Minibinder against a DUF6572 domain-containing protein: helix 1 and helix 3 mutants

The target is a bacterial DUF6572 domain-containing protein, and the binder is a 78-residue minibinder. Structures and outcomes alike were computed, not measured, so every effect below is a plausible prediction that has yet to be verified.

Target sequence: MSLDNTRIIDAVGIEAATGCTVLTITDHWDWEDEHTHLLALQEKLNSYFEFVESGQLAETRPGVSKGRVRINVVSRFPMPSVGRDLISKASDVARQIDIEVTTEHYAGSAPLQ
Starting binder sequence: NKEIRNEIYLGLFDRLKLFALKRTAKKQGVDLSDEEINYFMNILREAFEEFAKEGKIKEYIKFAQKLLQKFVEAIKNQ

Structure prediction before any mutation:
Amino acid sequence: MSLDNTRIIDAVGIEAATGCTVLTITDHWDWEDEHTHLLALQEKLNSYFEFVESGQLAETRPGVSKGRVRINVVSRFPMPSVGRDLISKASDVARQIDIEVTTEHYAGSAPLQ
Amino acid sequence: NKEIRNEIYLGLFDRLKLFALKRTAKKQGVDLSDEEINYFMNILREAFEEFAKEGKIKEYIKFAQKLLQKFVEAIKNQ
């Protein structure tokens, strides 16, 4: 969950408007320690790229090979420029393997327990 | 701080470029040996260090993509 485990795919879904397979990274960490945060993001992104390129995604969702794949990083806290830069550079290179990388900010509250 | 950030970028680029190399070789019908893959990846790692010293990470990304295409083409024509 989130960046606490960089080996887990947090969510897989289909975006109805585009038919795109969307893999979601949830990022609930604040940016107090930017270095550790960037390293965790890099590790989790690489796990997602491996999930797609190894064929594991196709095994989970037969037919995904006919659609586009997008990795979306949903951050709880606003991403600083160093984080946005990492995502931008990841996106530039991932296009070479037909993967989009995007980010969005969602400041949703934790449910009352 | 800059050195640490460059290490993070390199770790990301290494994995992505490896996948891009394999995809490009597959599309062109080229089987790359482990030796050929390692040779190419070492060239990219050395180039990254030079571009990163000058703060030219975006230029490195474009250079690496161009070199990847030329490398696969060269192997295909052997």

The first mutant combined p.Arg23Gly with p.Lys27Arg, both on binder helix 1. Arg23 formed salt bridges with target Glu53 and Asp98, and its side chain hydrogen-bonded to the backbone of target Ile97. Lys27 was only marginally near target Asp98. The pair was predicted to be highly damaging, so the starting design remained the current lead. The model could not place either new residue with confidence. Glycine has no side chain to carry the lost charge, which probably mattered more than the like-for-like change at 27, though the two were not separated.

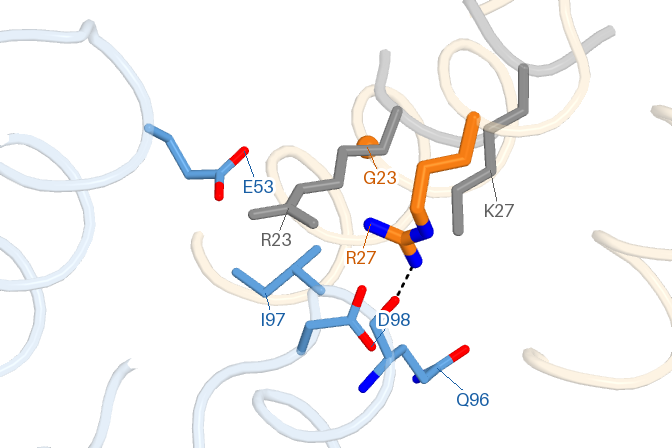
Close-up of p.Arg23Gly and p.Lys27Arg, with the old side chains in gray, the new ones in orange and target residues Glu53, Gln96, Ile97 and Asp98 in blue. Throughout, dashed lines are the polar contacts of just the one model drawn; the text goes by what most predictions agree on, which may be fewer bonds.

The next mutant carried p.Arg5Leu on helix 1 and p.Gln65Tyr on helix 3. Arg5 made slight contact with target Val82, while Gln65 hydrogen-bonded to target Gln96 and lay against it. Computed binding went down sharply, and the current lead stood. Neither replacement settled into a reliable position. Tyrosine is much bulkier than glutamine and may have fitted poorly beside Gln96, but leucine next to a valine is not an obvious problem, and the contacts do not say which change did the harm.

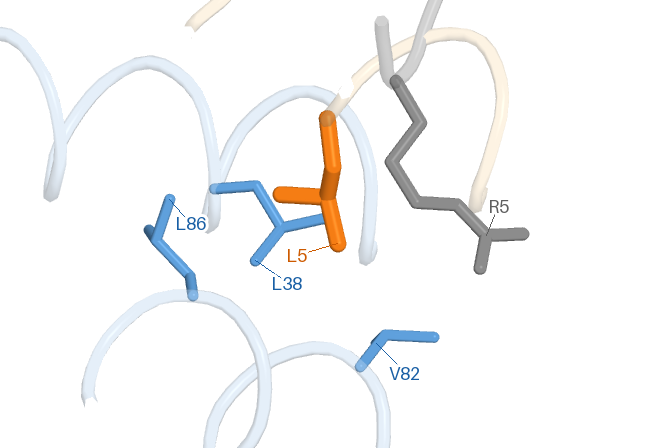
Close-up of p.Arg5Leu, laid onto the earlier design's pose, with target residues Leu38, Val82 and Leu86.

Another mutant paired p.Ile8Val with p.Gln65Lys. Ile8 sat on helix 1 against target Leu38, Leu39 and Gln42, and its backbone hydrogen-bonded to Gln42. Gln65 again had its hydrogen bond to target Gln96. This combination scored far below the current lead, which was kept. No dependable contacts could be read for either new residue. Ile8Val only trims a greasy side chain, so the new positive charge facing an uncharged glutamine is the likelier burden, though this pair alone cannot show it.

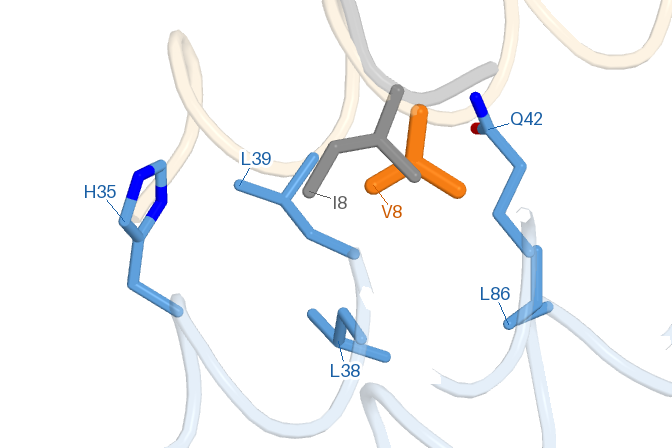
Close-up of p.Ile8Val, with target residues His35, Leu38, Leu39, Gln42 and Leu86.

Two helix 1 arginines were then exchanged for lysine, p.Arg15Lys and p.Arg23Lys. Arg15 lay against target Asn46 and formed a salt bridge with target Glu50; Arg23 bridged target Glu53 and Asp98 and reached the backbone of Ile97. The mutant was expected to reduce affinity greatly, and the current lead was unchanged. The new lysines had no trustworthy placement. Charge was conserved, so charge alone seems not to have been enough; arginine can form more hydrogen bonds at once than lysine, which may be part of the reason.

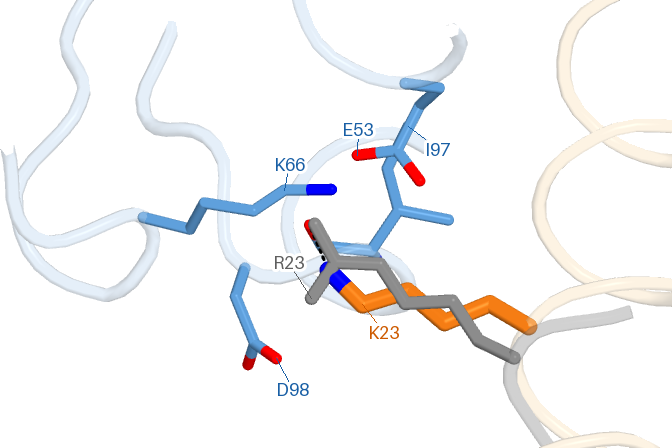
Close-up of p.Arg23Lys, with target residues Glu53, Lys66, Ile97 and Asp98.

The following mutant held p.Phe13Met and p.Phe19Pro. On helix 1, Phe13 covered target Lys89 and Val93, and Phe19 lay against target Phe49, Glu50, Glu53 and Ile97. A large predicted loss followed, and the current lead was retained. The model gave no firm position for Met13 or Pro19. Proline disfavors the interior of a helix, so it may have disturbed helix 1 as well as removing an aromatic ring, but the share owed to Met13 is unknown.

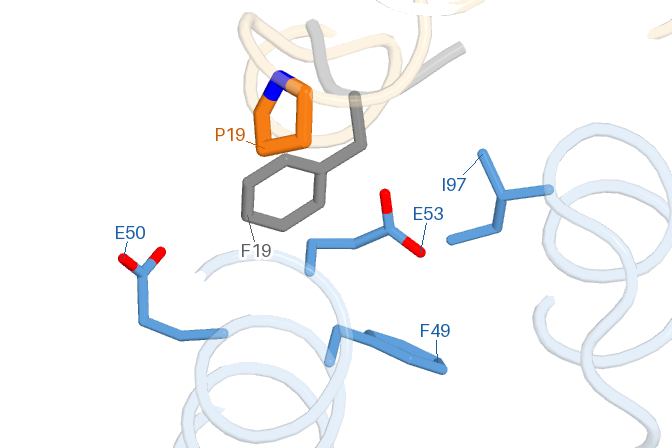
Close-up of p.Phe19Pro, laid onto the earlier design's pose, with target residues Phe49, Glu50, Glu53 and Ile97.

In the mutant with p.Tyr9Met and p.Leu16Phe, both sites were again on helix 1. Tyr9 hydrogen-bonded to target Asp85 and rested on Leu86 and Lys89, while Leu16 filled a nonpolar patch of target Phe49, Val93 and Ala94. The double replacement was predicted to be severely damaging and was not carried forward. Its interface could not be resolved with confidence. Methionine cannot replace tyrosine's hydroxyl group, and phenylalanine may be too large where leucine fitted; either could account for the drop.

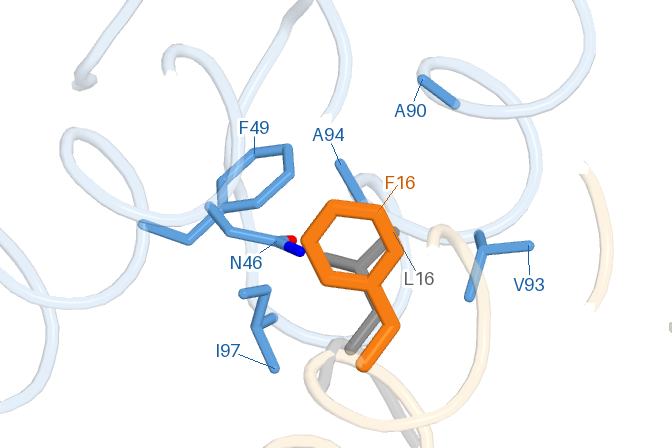
Close-up of p.Leu16Phe, laid onto the earlier design's pose, with target residues Asn46, Phe49, Ala90, Val93, Ala94 and Ile97.

p.Phe13His and p.Arg15Asp came next, as one mutant. Phe13 touched target Lys89 and Val93, and Arg15 paired with target Glu50 while lying beside Asn46. Computed binding fell a long way, leaving the current lead in place. Neither new side chain had a reliable pose. Aspartate at 15 would put a negative charge where the target already has Glu50, a probable source of repulsion, and histidine is more polar than the phenylalanine it replaced.

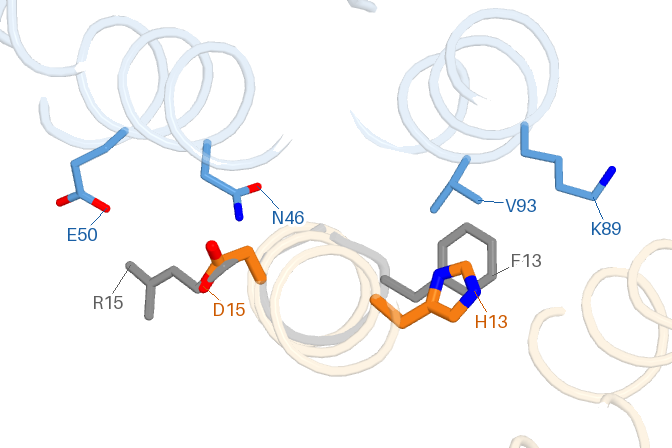
Close-up of p.Phe13His and p.Arg15Asp, laid onto the earlier design's pose, with target residues Asn46, Glu50, Lys89 and Val93.

A further mutant joined p.Leu12Lys to p.Phe13Tyr. Leu12 was set against target Phe49 and Ala90, next to Phe13 with its contacts to target Lys89 and Val93. It scored far below the current lead, which stayed as it was. The new residues could not be positioned confidently. Lysine brings a charge to a nonpolar contact, a likely cost, whereas tyrosine at 13 keeps the ring and adds only a hydroxyl. Their effects were not isolated.

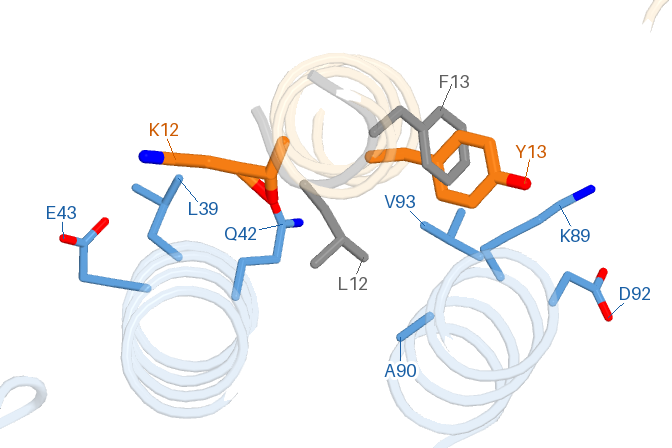
Close-up of p.Leu12Lys and p.Phe13Tyr, with target residues Leu39, Gln42, Glu43, Lys89, Ala90, Asp92 and Val93.

The arginines at 15 and 23 were revisited with p.Arg15His and p.Arg23Tyr. In the current lead they formed salt bridges with target Glu50 and with target Glu53 and Asp98, respectively. The mutant was expected to reduce affinity by a large margin and was dropped. No secure contacts emerged for His15 or Tyr23. Tyrosine is uncharged and histidine is only weakly basic, so the loss of positive charge opposite three acidic target residues is a reasonable explanation.

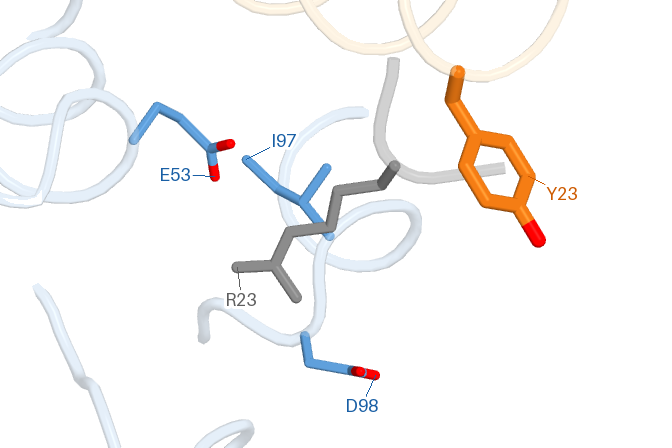
Close-up of p.Arg23Tyr, with target residues Glu53, Ile97 and Asp98.

Another helix 1 mutant combined p.Leu12Glu and p.Leu16Val. Leu12 contacted target Phe49 and Ala90; Leu16 contacted target Phe49, Val93 and Ala94. The outcome was a large predicted loss, and the current lead was held. The predicted placement was too uncertain to interpret. Glutamate's charge is poorly suited to these nonpolar neighbors, while valine is merely smaller than leucine, so Glu12 is the easier suspect, without proof.

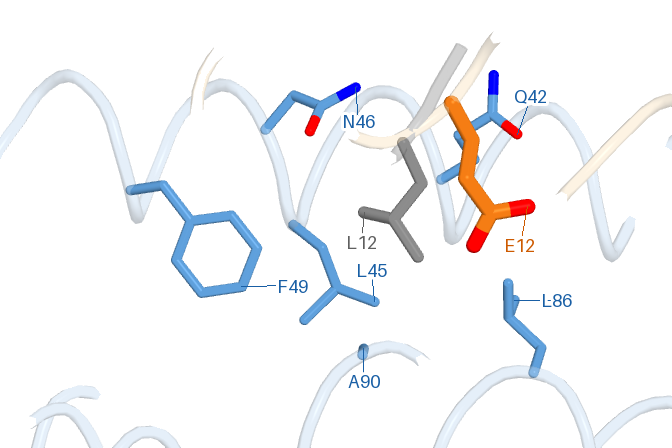
Close-up of p.Leu12Glu, with target residues Gln42, Leu45, Asn46, Phe49, Leu86 and Ala90.

p.Tyr9Arg was tried together with p.Lys58Gly. Tyr9, on helix 1, had its hydrogen bond to target Asp85 and its contacts with Leu86 and Lys89. Lys58, on helix 3, formed a salt bridge with target Asp92. This mutant was predicted to be strongly damaging, and the current lead did not change. Neither substituted position yielded a confident contact. Arginine adds a positive charge near target Lys89, and glycine gives up the link to Asp92; both are plausible costs.

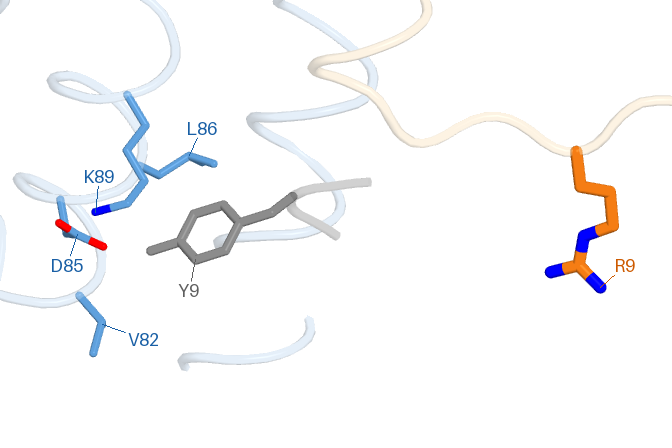
Close-up of p.Tyr9Arg, laid onto the earlier design's pose, with target residues Val82, Asp85, Leu86 and Lys89.

Next, p.Leu12Gln was combined with p.Ala20Tyr. Leu12 lay on target Phe49 and Ala90, and Ala20, further along helix 1, just grazed target Gln96 and Ile97. The mutant scored far below the current lead and was set aside. The model did not commit to a position for either residue. Glutamine is uncharged but still polar, which may suit the nonpolar contact poorly, and tyrosine is a very large step up from alanine.

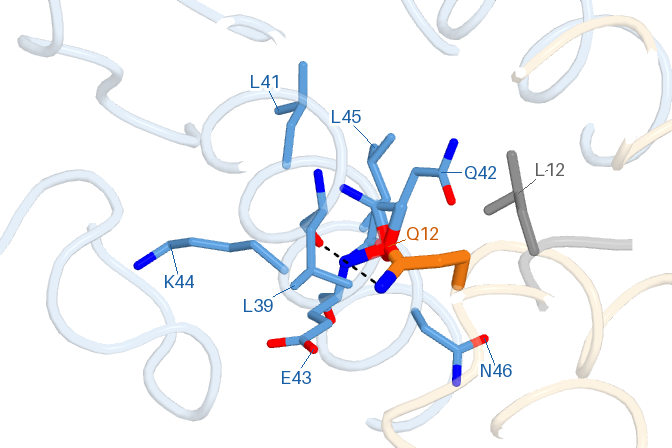
Close-up of p.Leu12Gln, with target residues Leu39, Leu41, Gln42, Glu43, Lys44, Leu45 and Asn46.

p.Ile8Val was then tested again, now with p.Lys58Asp. Ile8 touched target Leu38, Leu39 and Gln42 and had a backbone hydrogen bond to Gln42; Lys58 was bridged to target Asp92. The pair was expected to enhance affinity by a large margin and became the current lead, so Val8 and Asp58 were carried forward. Val8 kept its three side-chain neighbors and added target Leu86, without the backbone hydrogen bond. Asp58 formed a salt bridge with target Lys89, although it also sat near the like-charged Asp92. The new charge pairing may explain part of the gain, but the credit cannot be divided.

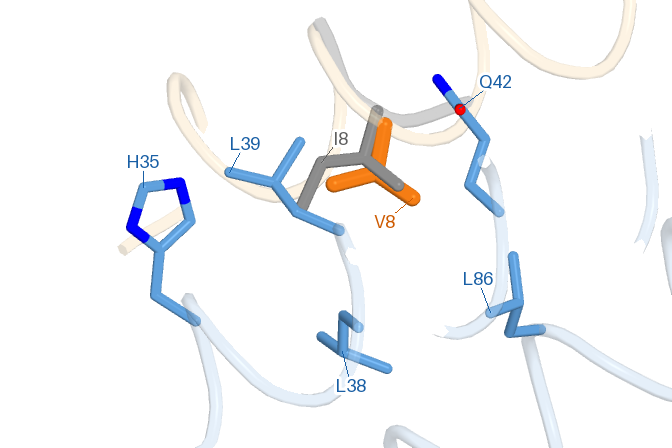
Close-up of p.Ile8Val, with target residues His35, Leu38, Leu39, Gln42 and Leu86.

On that background, a mutant received p.Tyr9Met and p.Phe19Met. Tyr9 still hydrogen-bonded to target Asp85 and rested on Leu86 and Lys89; Phe19 still adjoined target Phe49, Glu50, Glu53 and Ile97. Computed binding dropped heavily, and the current lead was preserved. The methionines had no well-defined contacts. Both replacements remove an aromatic ring, and Met9 also forgoes the hydrogen bond to Asp85, a likely contributor.

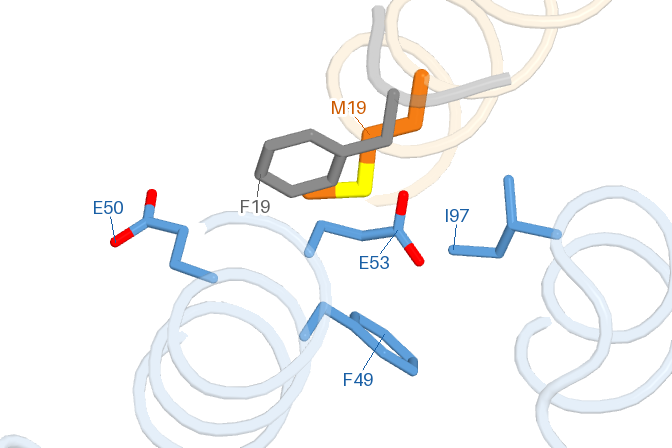
Close-up of p.Phe19Met, with target residues Phe49, Glu50, Glu53 and Ile97.

The next mutant had p.Glu7Gln and p.Phe19Leu. Glu7 made only passing contact with target Gln42, while Phe19 spanned target Phe49, Glu50, Glu53 and Ile97. The pair was predicted to be tolerated, with computed binding essentially level, and it was not carried forward. Gln7 had no lasting target contact. Leu19 stayed against Phe49, Glu53 and Ile97 but no longer met Glu50. Leucine is still nonpolar and fairly large, which probably let it stand in for phenylalanine.

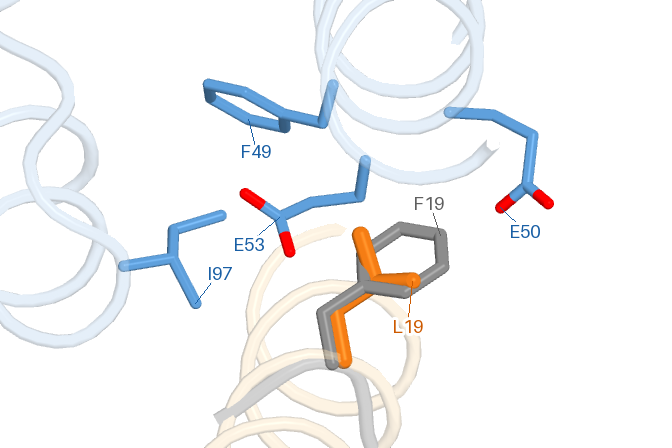
Close-up of p.Phe19Leu, with target residues Phe49, Glu50, Glu53 and Ile97.

p.Arg23Leu and p.Gln65Ala formed another mutant. Arg23 had its salt bridges to target Glu53 and Asp98 and its hydrogen bond to the backbone of Ile97; Gln65, by now without its hydrogen bond, still lay against target Gln96. The result was a predicted loss, and the current lead remained. Leu23 kept only Ile97, and Ala65 scarcely met Gln96. Binder Arg15 picked up a salt bridge with target Glu53, which evidently did not compensate. The missing charge at 23 is the probable main cost.

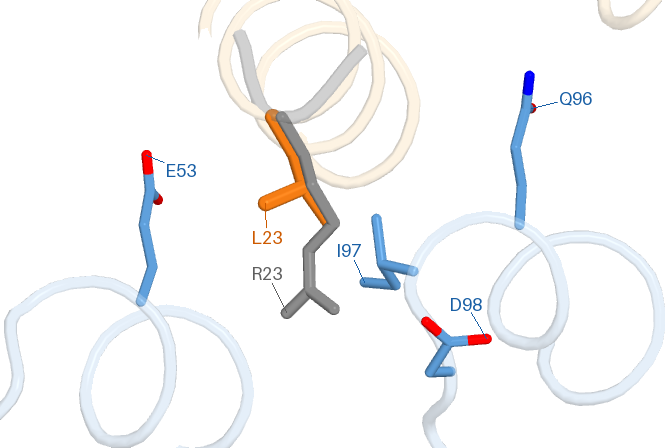
Close-up of p.Arg23Leu, with target residues Glu53, Gln96, Ile97 and Asp98.

Then came p.Tyr9Lys with p.Ile57Glu. Tyr9 contacted target Asp85, Leu86 and Lys89, and Ile57, on helix 3, lay along target Lys89. The mutant was predicted to be very damaging, and the current lead was kept. Its new contacts could not be assigned with confidence. Lys9 would place a positive charge close to target Lys89, a possible penalty. Glu57 might have been expected to attract that same lysine, so the contacts leave its part unexplained.

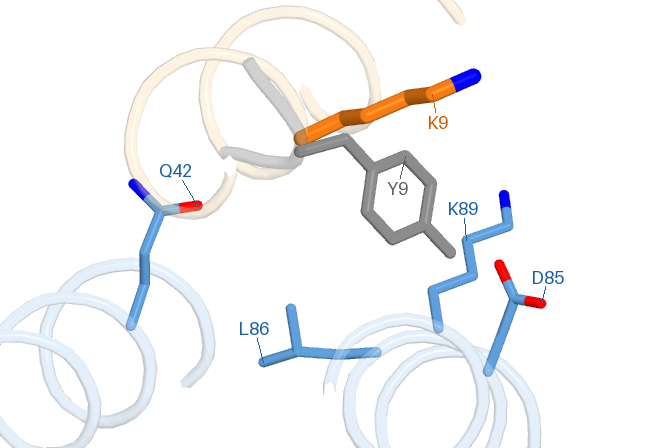
Close-up of p.Tyr9Lys, with target residues Gln42, Asp85, Leu86 and Lys89.

Two small helix 1 residues were enlarged in the mutant with p.Gly11Ala and p.Ala20Val. Gly11 offered only a backbone hydrogen bond to target Asn46, and Ala20 was at the fringe of target Gln96 and Ile97. The pair was predicted to be advantageous, and it became the current lead, adding Ala11 and Val20 to Val8 and Asp58. Ala11 kept the backbone hydrogen bond and gained contact with target Gln42, while Val20 now rested firmly on Gln96 and Ile97. The modest extra nonpolar surface probably helped, though some contacts of Leu12 and Leu16 were lost.

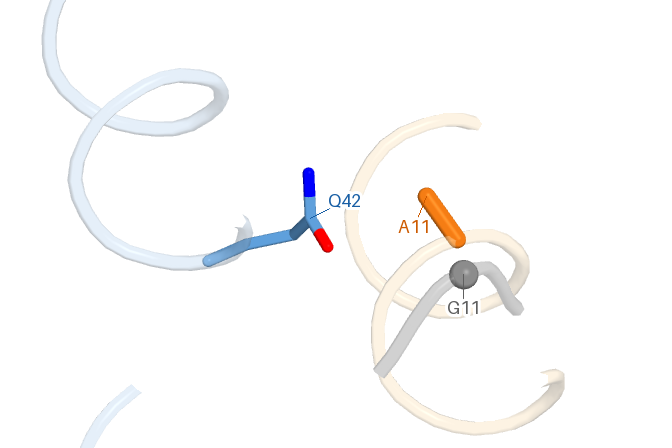
Close-up of p.Gly11Ala, with target residue Gln42.

The last mutant reversed one of these, p.Ala11Gly, and added p.Phe13Leu. Ala11 touched target Gln42 and hydrogen-bonded through its backbone to Asn46, and Phe13 lay against target Val93. It scored below the current lead, which was left unchanged. Gly11 kept the backbone hydrogen bond but lost Gln42, and Leu13 was only loosely near Lys89 and Val93. Less side-chain surface at both positions is the likely reason.

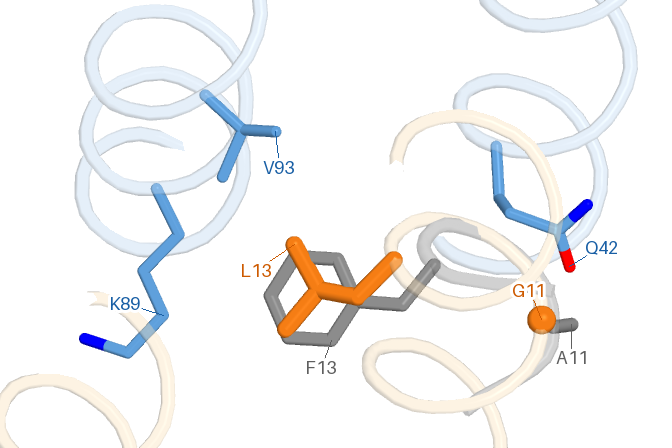
Close-up of p.Ala11Gly and p.Phe13Leu, with target residues Gln42, Lys89 and Val93.

The best design overall was therefore the starting binder with p.Ile8Val, p.Gly11Ala, p.Ala20Val and p.Lys58Asp. It was predicted to bind far better than the start, with a confidently modelled interface.

Best binder sequence: NKEIRNEVYLALFDRLKLFVLKRTAKKQGVDLSDEEINYFMNILREAFEEFAKEGKIDEYIKFAQKLLQKFVEAIKNQ

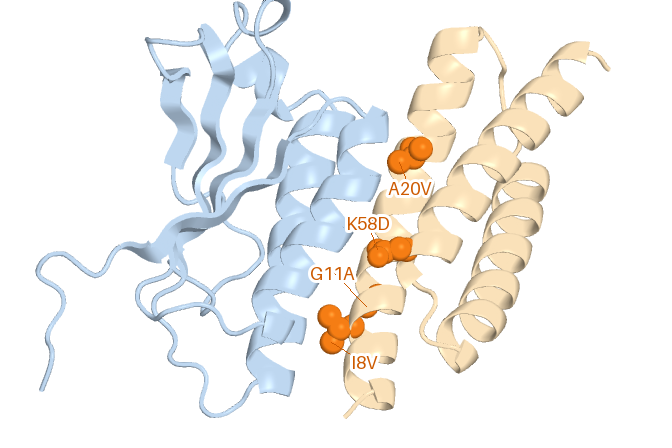
The whole final complex, with the target in pale blue, the binder in pale orange and the side chains that differ from the start as orange spheres.

The predictions favor a binder whose helix 1 sets a nonpolar strip against the target, flanked by well-placed charges. Position 8 accepts isoleucine or valine beside target Leu38 and Leu39. Position 12 is best left as leucine: lysine, glutamate and glutamine all coincided with large losses, though always with a partner change. Leucine also suits position 16, where phenylalanine and valine were tried only in failing pairs. Phenylalanine is favored at 13; at 19, leucine appears to serve about as well, while proline is best avoided. Tyrosine at 9 combines a ring with a hydrogen bond to target Asp85, and methionine, arginine and lysine there all accompanied large losses.

Arginine is favored at 15 and 23, facing target Glu50, Glu53 and Asp98. Even lysine at both was unfavorable, and no other residue tried at either site held up. Small nonpolar residues suit 11 and 20: alanine and valine gained together, whereas tyrosine at 20 appeared only in a poor pair. On helix 3, aspartate at 58 can pair with target Lys89 despite nearby Asp92, and isoleucine at 57 is the safer choice. Glutamine at 65 is worth keeping, but the evidence is weaker because each alternative came with another change. Above all, the predictions advise against putting charge into the nonpolar strip or removing the arginines that face the target's acidic residues.